An arginine on a helix of the HTH-type transcriptional regulator YwnA stands out at the site considered here. Set among hydrophobic side chains and other basic ones, it offers a binder both a charged tip to pair with and a long aliphatic stem to lean on.

The target sequence is: MKKISSRFSVAVHILSLLALSPSPCTSEFIAESVKTNPVIIRRIIGKLKKAGLVNVRPGAGGAYLTKEKDKITLLDVYRAVEVVEEDELFHFHENPNPECPVGANIESVFRSKILQAQMVLERELSQVTLAQLVTEISEKTGSLES

The starting design, a 66-residue minibinder, is: MTRSDLEFLLEDYIDFKEDPYEILEEFSDEDLEEFKKIFREYREEYPEEWREFMRAYREIRRRRNQ

Backbone model:
Amino acid sequence: MKKISSRFSVAVHILSLLALSPSPCTSEFIAESVKTNPVIIRRIIGKLKKAGLVNVRPGAGGAYLTKEKDKITLLDVYRAVEVVEEDELFHFHENPNPECPVGANIESVFRSKILQAQMVLERELSQVTLAQLVTEISEKTGSLES
Amino acid sequence: MTRSDLEFLLEDYIDFKEDPYEILEEFSDEDLEEFKKIFREYREEYPEEWREFMRAYREIRRRRNQ
């Protein structure tokens, strides 16, 4: 199973800010909310842009969504910021070649189980949209309560 | 940048094989040296990435020392 990295959680945080903001968000503004360095924010925005989820205004104008928030799933975000190629659901380092027969065989057995678990994870992520997340966030902040 | 920030950027560089000049140009001299120290711990695991990083590092250091 591939480890879910902080890249994914930061990417979801970025997209949530963009979905709630009436105007583009700068890397500095986003970094303050995330409590991380703007360099990290810019790297993740770059991946999101390459995936077609955001764009950036020229200069220091900030980032904005290029898709409707109900058309963006958590799977889309996961694929944008994790090392998972579309034609390769499990990316494994090609070179453990243990000289031990147990090592060689146990790895292939675990790989089968890891691939199965990844497929379940991806199915679940595809069922959650950015719109759902933002609605839940707004309800918890109380800005939508009466 | 913190050590945690630099470890994040190292993992990102290794995972995506990005152009090291684009990342490193934003680093302060202090961040550059700390990043190098962290990366050195992994040079045997990622030798090609280390060589590409060191090439970029030396060029950036050369430019900044002019």

All structures and binding effects described here come from computation, and only experiments could confirm them.

That arginine is Arg43. At the start, binder Ile23 rests against it, and Glu18, in the loop after the binder's first helix, pairs with it and with target Lys47. Along helix 1, Asp5, Phe8 and Leu9 cover a hydrophobic patch formed by target Val39, Ile40 and Ile44, while Asp12 and Asp15 meet basic side chains.

The first design, Glu11Ala, performs about as well in silico as the starting sequence. Glu11, on helix 1, only grazes target Arg7, so there is probably little to lose. The alanine variant cannot be placed reliably on the target, however, and the starting design remains the running best.

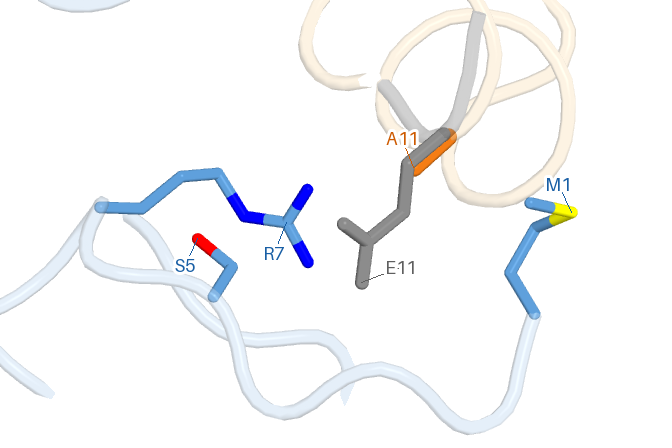
Glu11Ala is shown with target Met1, Ser5 and Arg7, with the old side chain in gray, the new one in orange and target residues in blue. Throughout, dashed lines are the polar contacts of just the one model drawn; the text follows the consensus of the predictions, so the two can differ.

With Asp12Ser + Asp15Glu + Glu18Lys, computed binding goes down. Beforehand, Asp12 forms salt bridges with target Arg7 and Lys47, Asp15 with Arg7, and Glu18 with Arg43 and Lys47. The new contacts are uncertain. Removing one negative charge and reversing another plausibly suits this basic surface poorly, but no single mutation can be blamed, and none is kept.

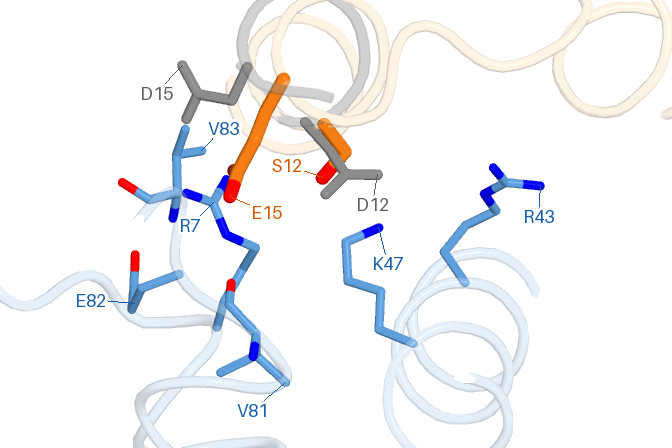
Asp15Glu and Asp12Ser are laid onto the earlier design's pose, beside target Arg7, Arg43, Lys47 and Val83.

Phe8Trp outperforms the starting design in silico and becomes the running best. The phenylalanine lies against target Ser6, Arg7, Ile40 and Ile44. Tryptophan keeps the packing on Arg7 and the isoleucines and makes a hydrogen bond to Ser6, so its larger ring and its NH group may both contribute. Elsewhere, binder Leu9 gains contact with target Arg43, while binder Glu26 loses touch with Val39.

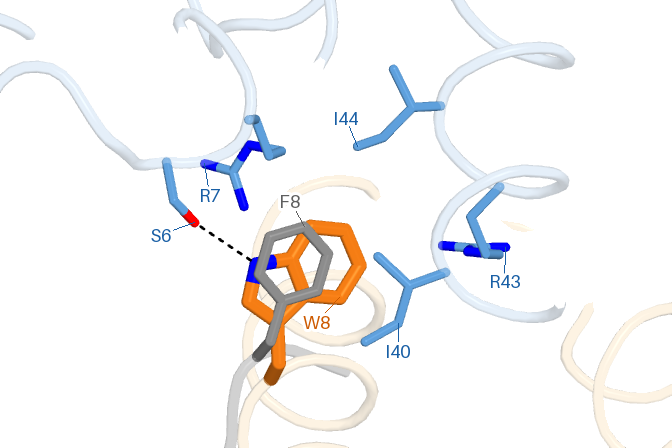
Phe8Trp is shown among target Ser6, Arg7, Ile40, Arg43 and Ile44.

Trp8Phe + Leu9Tyr + Glu18Met + Glu26Met is predicted to be very harmful and is dropped. It reverses the previous gain and puts a bulkier ring where Leu9 meets target Val39, Ile40 and Arg43. It also removes the charges of Glu18, by now paired with target Arg43 and Lys50, and of Glu26, paired with Arg42. With no dependable model of the complex, these possible costs cannot be separated.

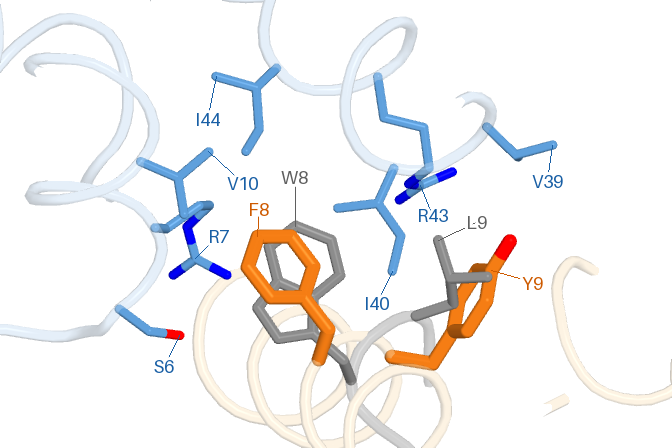
Trp8Phe and Leu9Tyr appear with target Ser6, Arg7, Val39, Ile40, Arg43 and Ile44.

Computed binding goes up with Leu10Met + Tyr13Trp + Glu18Thr + Ile60Phe, and all four mutations are carried forward. In the loop, Thr18 makes a hydrogen bond to target Arg43 in place of the glutamate's salt bridges. Binder position 13 only brushes Arg43 with either ring, and positions 10 and 60 have no lasting target contact before or after. Trp8 now also reaches target Lys3 and Arg43, and Glu26 regains Val39. The credit belongs to the set, though evidently position 18 need not be acidic.

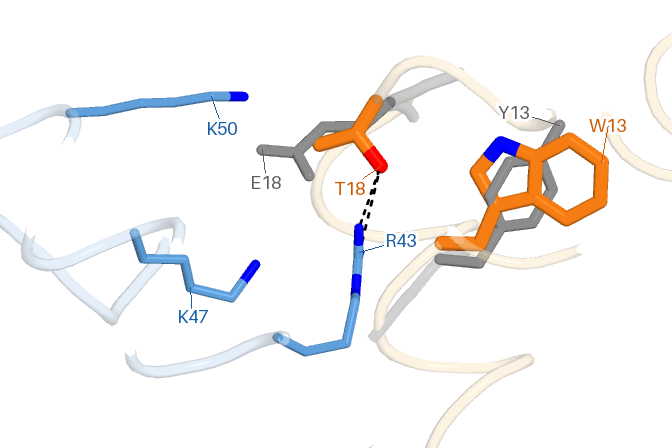
Glu18Thr and Tyr13Trp are drawn with target Arg43, Lys47 and Lys50.

Leu9Met underperforms the running best in silico. Leucine touches target Val39, Ile40 and Arg43, whereas methionine keeps Val39 and Arg43 but loses Ile40. Added packing between binder Thr18 and Arg43 does not make up the difference. Branched leucine probably fits this patch better than a flexible, unbranched chain, and it stays.

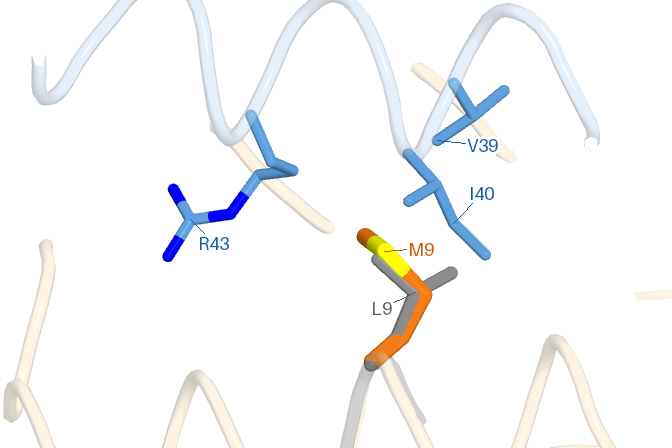
Leu9Met is shown against target Val39, Ile40 and Arg43.

Glu11Lys is predicted to be helpful and joins the running best. At this stage Glu11 lies against target Ile4, while the lysine has no persistent partner on the target. Nearby, Trp8 recovers a hydrogen bond to target Ser6 that had lapsed and lets go of Lys3, and Asp12 settles against Arg43. Any benefit seems indirect, since the lysine's own contacts do not explain it.

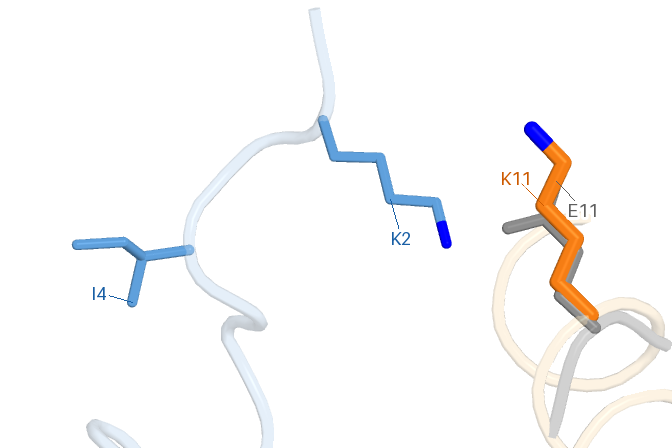
Glu11Lys is shown near target Lys2 and Ile4.

Asp5Gln lowers computed binding and is not kept. Early in helix 1, the aspartate leans on target Ile40. Glutamine preserves that contact and adds Ile4, but binder Trp8 loses its hydrogen bond to Ser6. The longer side chain may disturb its neighbor, a reminder that an extra contact is not necessarily a gain.

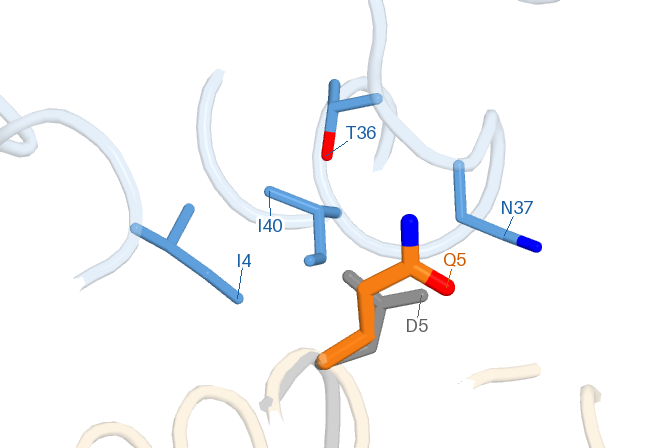
Asp5Gln appears with target Ile4, Thr36, Asn37 and Ile40.

Asp12Glu + Thr18Arg + Ile23Met + Glu26Asp underperforms by a wide margin in silico. In the running best, which stays unchanged, Asp12 pairs with target Arg7, Arg43 and Lys47, Thr18 and Ile23 both engage Arg43, and Glu26 meets Val39 and Arg42. The variant's placement is unresolved. Its altered acids keep their charge but change their reach, and Arg18 could be repelled by the target's Arg43.

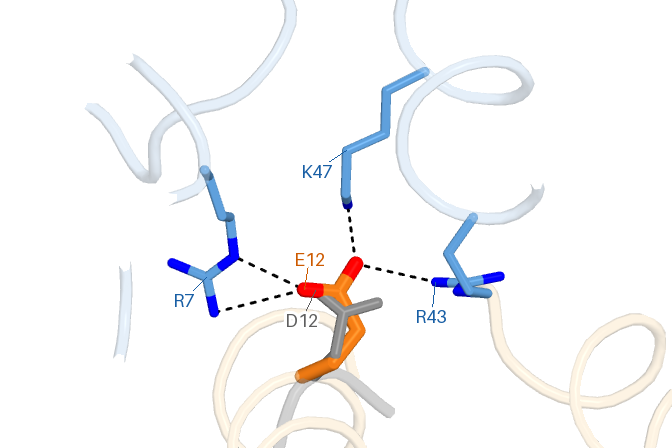
Asp12Glu is shown with target Arg7, Arg43 and Lys47.

A related design, Asp12Glu + Ile23Met + Glu26Ile, also sends computed binding sharply down and is discarded. Thr18 is intact here, so a large loss does not require arginine at that position. Isoleucine cannot replace the salt bridge from Glu26 to target Arg42, and glutamate may be too long for the site of Asp12. Both designs also contain Ile23Met and neither gives a trustworthy complex, so the cause stays open.

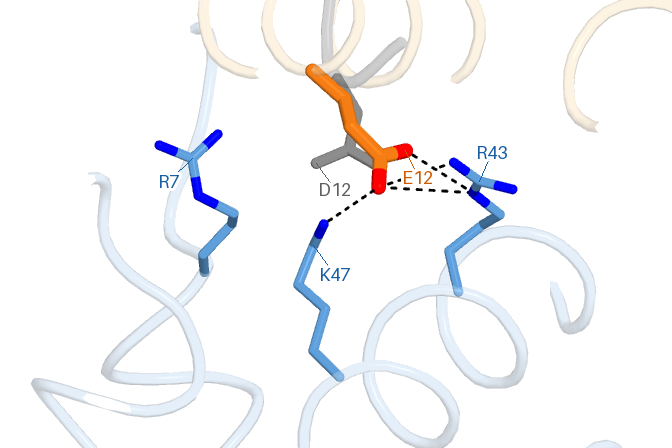
Target Arg7, Arg43 and Lys47 are drawn around this design's Asp12Glu.

Glu25Arg is predicted to be harmless but brings no clear gain, so the running best keeps its glutamate. Neither side chain at this helix 2 position holds a contact with the target, which probably explains why even a charge reversal is tolerated.

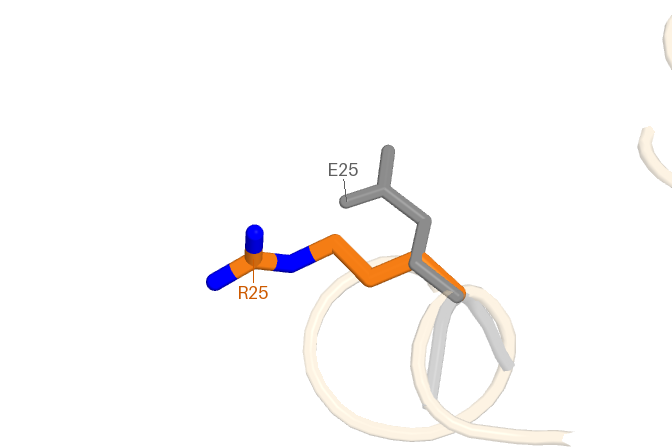
Glu25Arg is shown with no target residue close enough to be drawn.

Computed binding falls steeply with Trp8Thr + Asp15Glu + Phe16Leu + Glu26Gln, which is set aside. The design gives up the ring of Trp8 and that of loop residue Phe16, which lies against target Arg7, Lys47, Glu82 and Val83. It also lengthens Asp15, a partner of Arg7 and Val83, and neutralizes the acid facing Arg42. Lost aromatic packing is a reasonable suspect, but the mutations come together and their new contacts cannot be assigned.

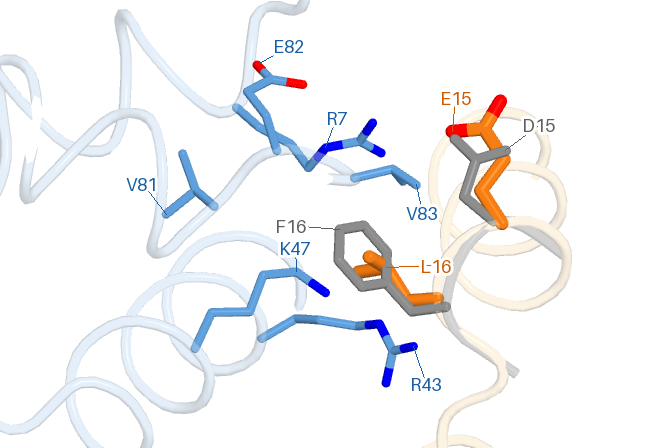
Phe16Leu and Asp15Glu are superimposed on the earlier design's pose, with target Arg7, Lys47, Glu82 and Val83.

Lys17Pro + Tyr21Arg + Glu44Asp outperforms the running best in silico and replaces it. These binder positions, in the loop, helix 2 and helix 3 respectively, make no sustained target contact in either design. Yet the backbone of Phe16 gains a hydrogen bond to target Arg43, while Asp12 stops packing against that arginine and keeps its salt bridge. Proline restricts the backbone and may favor a useful loop shape, although its effect is not isolated.

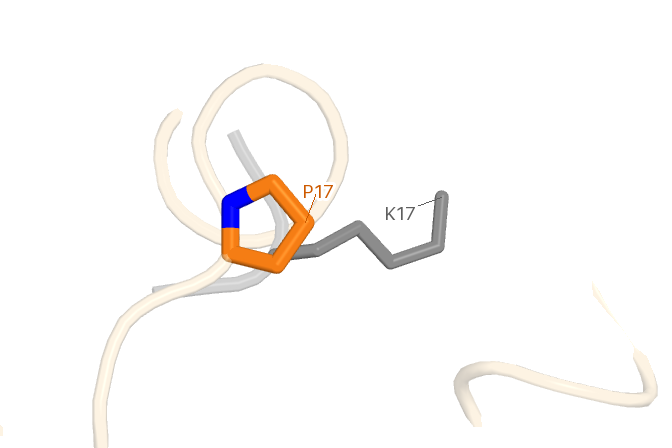
Lys17Pro is shown without target residues, as none lies near enough to draw.

Asp12Ser, now on its own, is predicted to be severely harmful. The aspartate forms salt bridges with target Arg7, Arg43 and Lys47, which a short, neutral serine cannot do. Although the variant has no reliable bound arrangement, the loss can this time be assigned to position 12, and the aspartate stays.

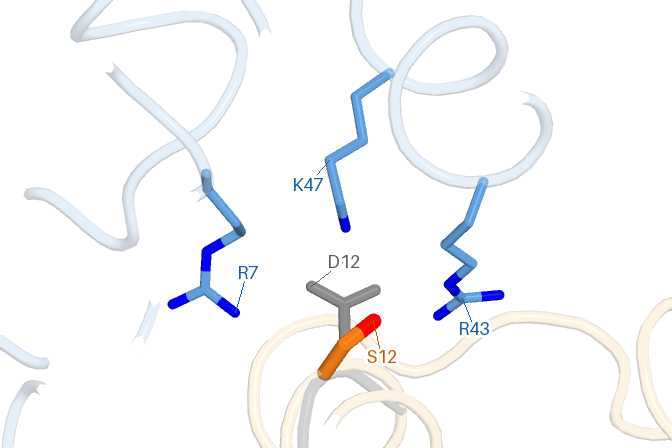
Asp12Ser is laid onto the earlier design's pose among target Arg7, Arg43 and Lys47.

Asp12Tyr + Phe16Ile + Ile23Gln greatly underperforms in silico and is not adopted. A bulky neutral ring replaces the acid among the target's basic side chains, position 16 loses the flat surface that meets Arg7, Lys47, Glu82 and Val83, and a polar amide replaces the isoleucine against Arg43. Each could contribute, and how this variant would sit is unclear.

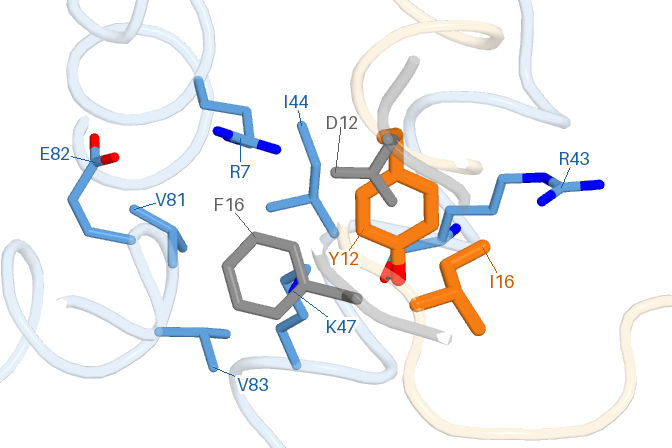
Phe16Ile and Asp12Tyr appear with target Arg7, Arg43, Lys47, Glu82 and Val83.

Trp8Leu causes a large drop in computed binding, so tryptophan is retained. The indole spans target Arg7, Ile40, Arg43 and Ile44, whereas leucine reaches only Ile40. Binder Phe16 also loses Arg7, and a new hydrogen bond from Asp5 to target Thr36 does not compensate. Together with the earlier advantage over phenylalanine, this suggests that the position needs a broad ring as well as hydrophobicity.

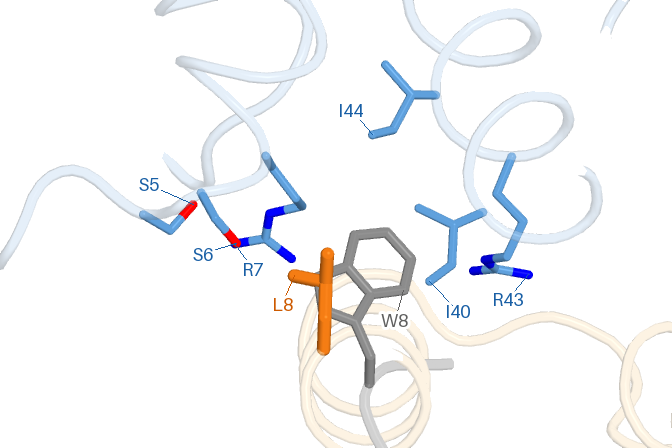
Trp8Leu is shown among target Ser5, Ser6, Arg7, Ile40, Arg43 and Ile44.

Asp12Ala is predicted to be strongly harmful and leaves the running best in place. A methyl group cannot pair with target Arg7, Arg43 or Lys47, and the variant's position on the target is uncertain. As with serine, the missing carboxylate is the likeliest explanation.

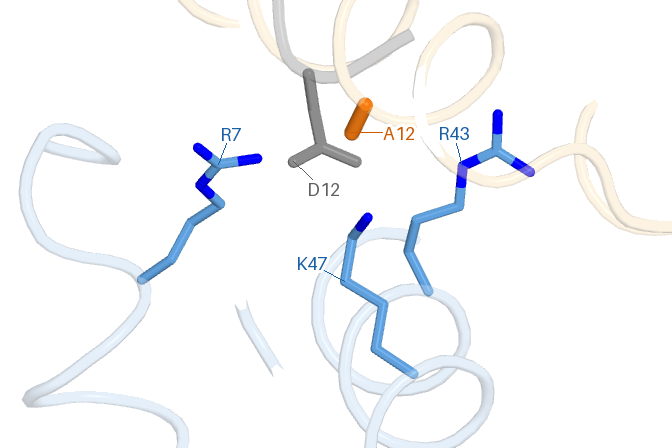
Asp12Ala is drawn with target Arg7, Arg43 and Lys47.

The best design overall carries Phe8Trp + Leu10Met + Glu11Lys + Tyr13Trp + Lys17Pro + Glu18Thr + Tyr21Arg + Glu44Asp + Ile60Phe. It far outperforms the starting design in silico, and its interface is modelled with confidence.

Its sequence is: MTRSDLEWLMKDWIDFPTDPREILEEFSDEDLEEFKKIFREYRDEYPEEWREFMRAYREFRRRRNQ

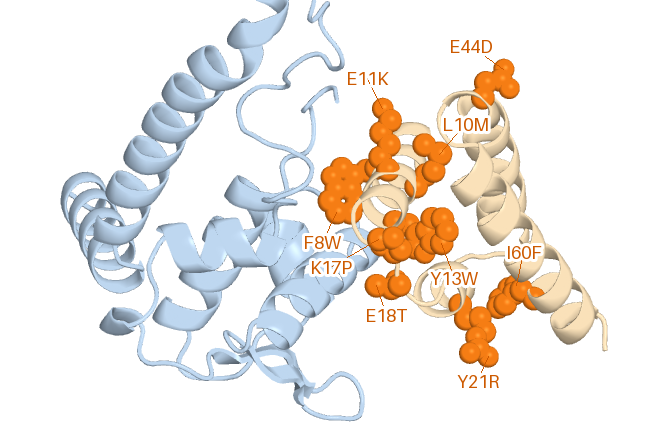
The whole final complex is shown with the target in pale blue, the binder in pale orange and the side chains that differ from the start as orange spheres.

Against YwnA, the predictions most clearly favor aspartate at binder position 12, amid target Arg7, Arg43 and Lys47, and tryptophan at position 8, spread over Ile40, Ile44 and the neighboring arginines. The tryptophan's hydrogen bond to Ser6 comes and goes and is absent from the final model, so packing appears to be its steadier contribution. Around target Ile40, leucine is preferred to methionine at binder position 9, and aspartate to glutamine at position 5.

The rest of the favored interface is tested only in combinations, so its requirements are less certain. It has Asp15 paired with target Arg7, the Phe16 ring against Arg7, Lys47, Glu82 and Val83, and Glu26 paired with Arg42. Target Arg43 receives hydrogen bonds from binder Thr18 and the Phe16 backbone, with Ile23 packed alongside. The predictions argue against neutralizing position 12 or shrinking position 8, and against replacing several of the interface acids at once, even when their charge is conserved. Positions without steady target contacts leave more freedom, and changing them can improve computed binding.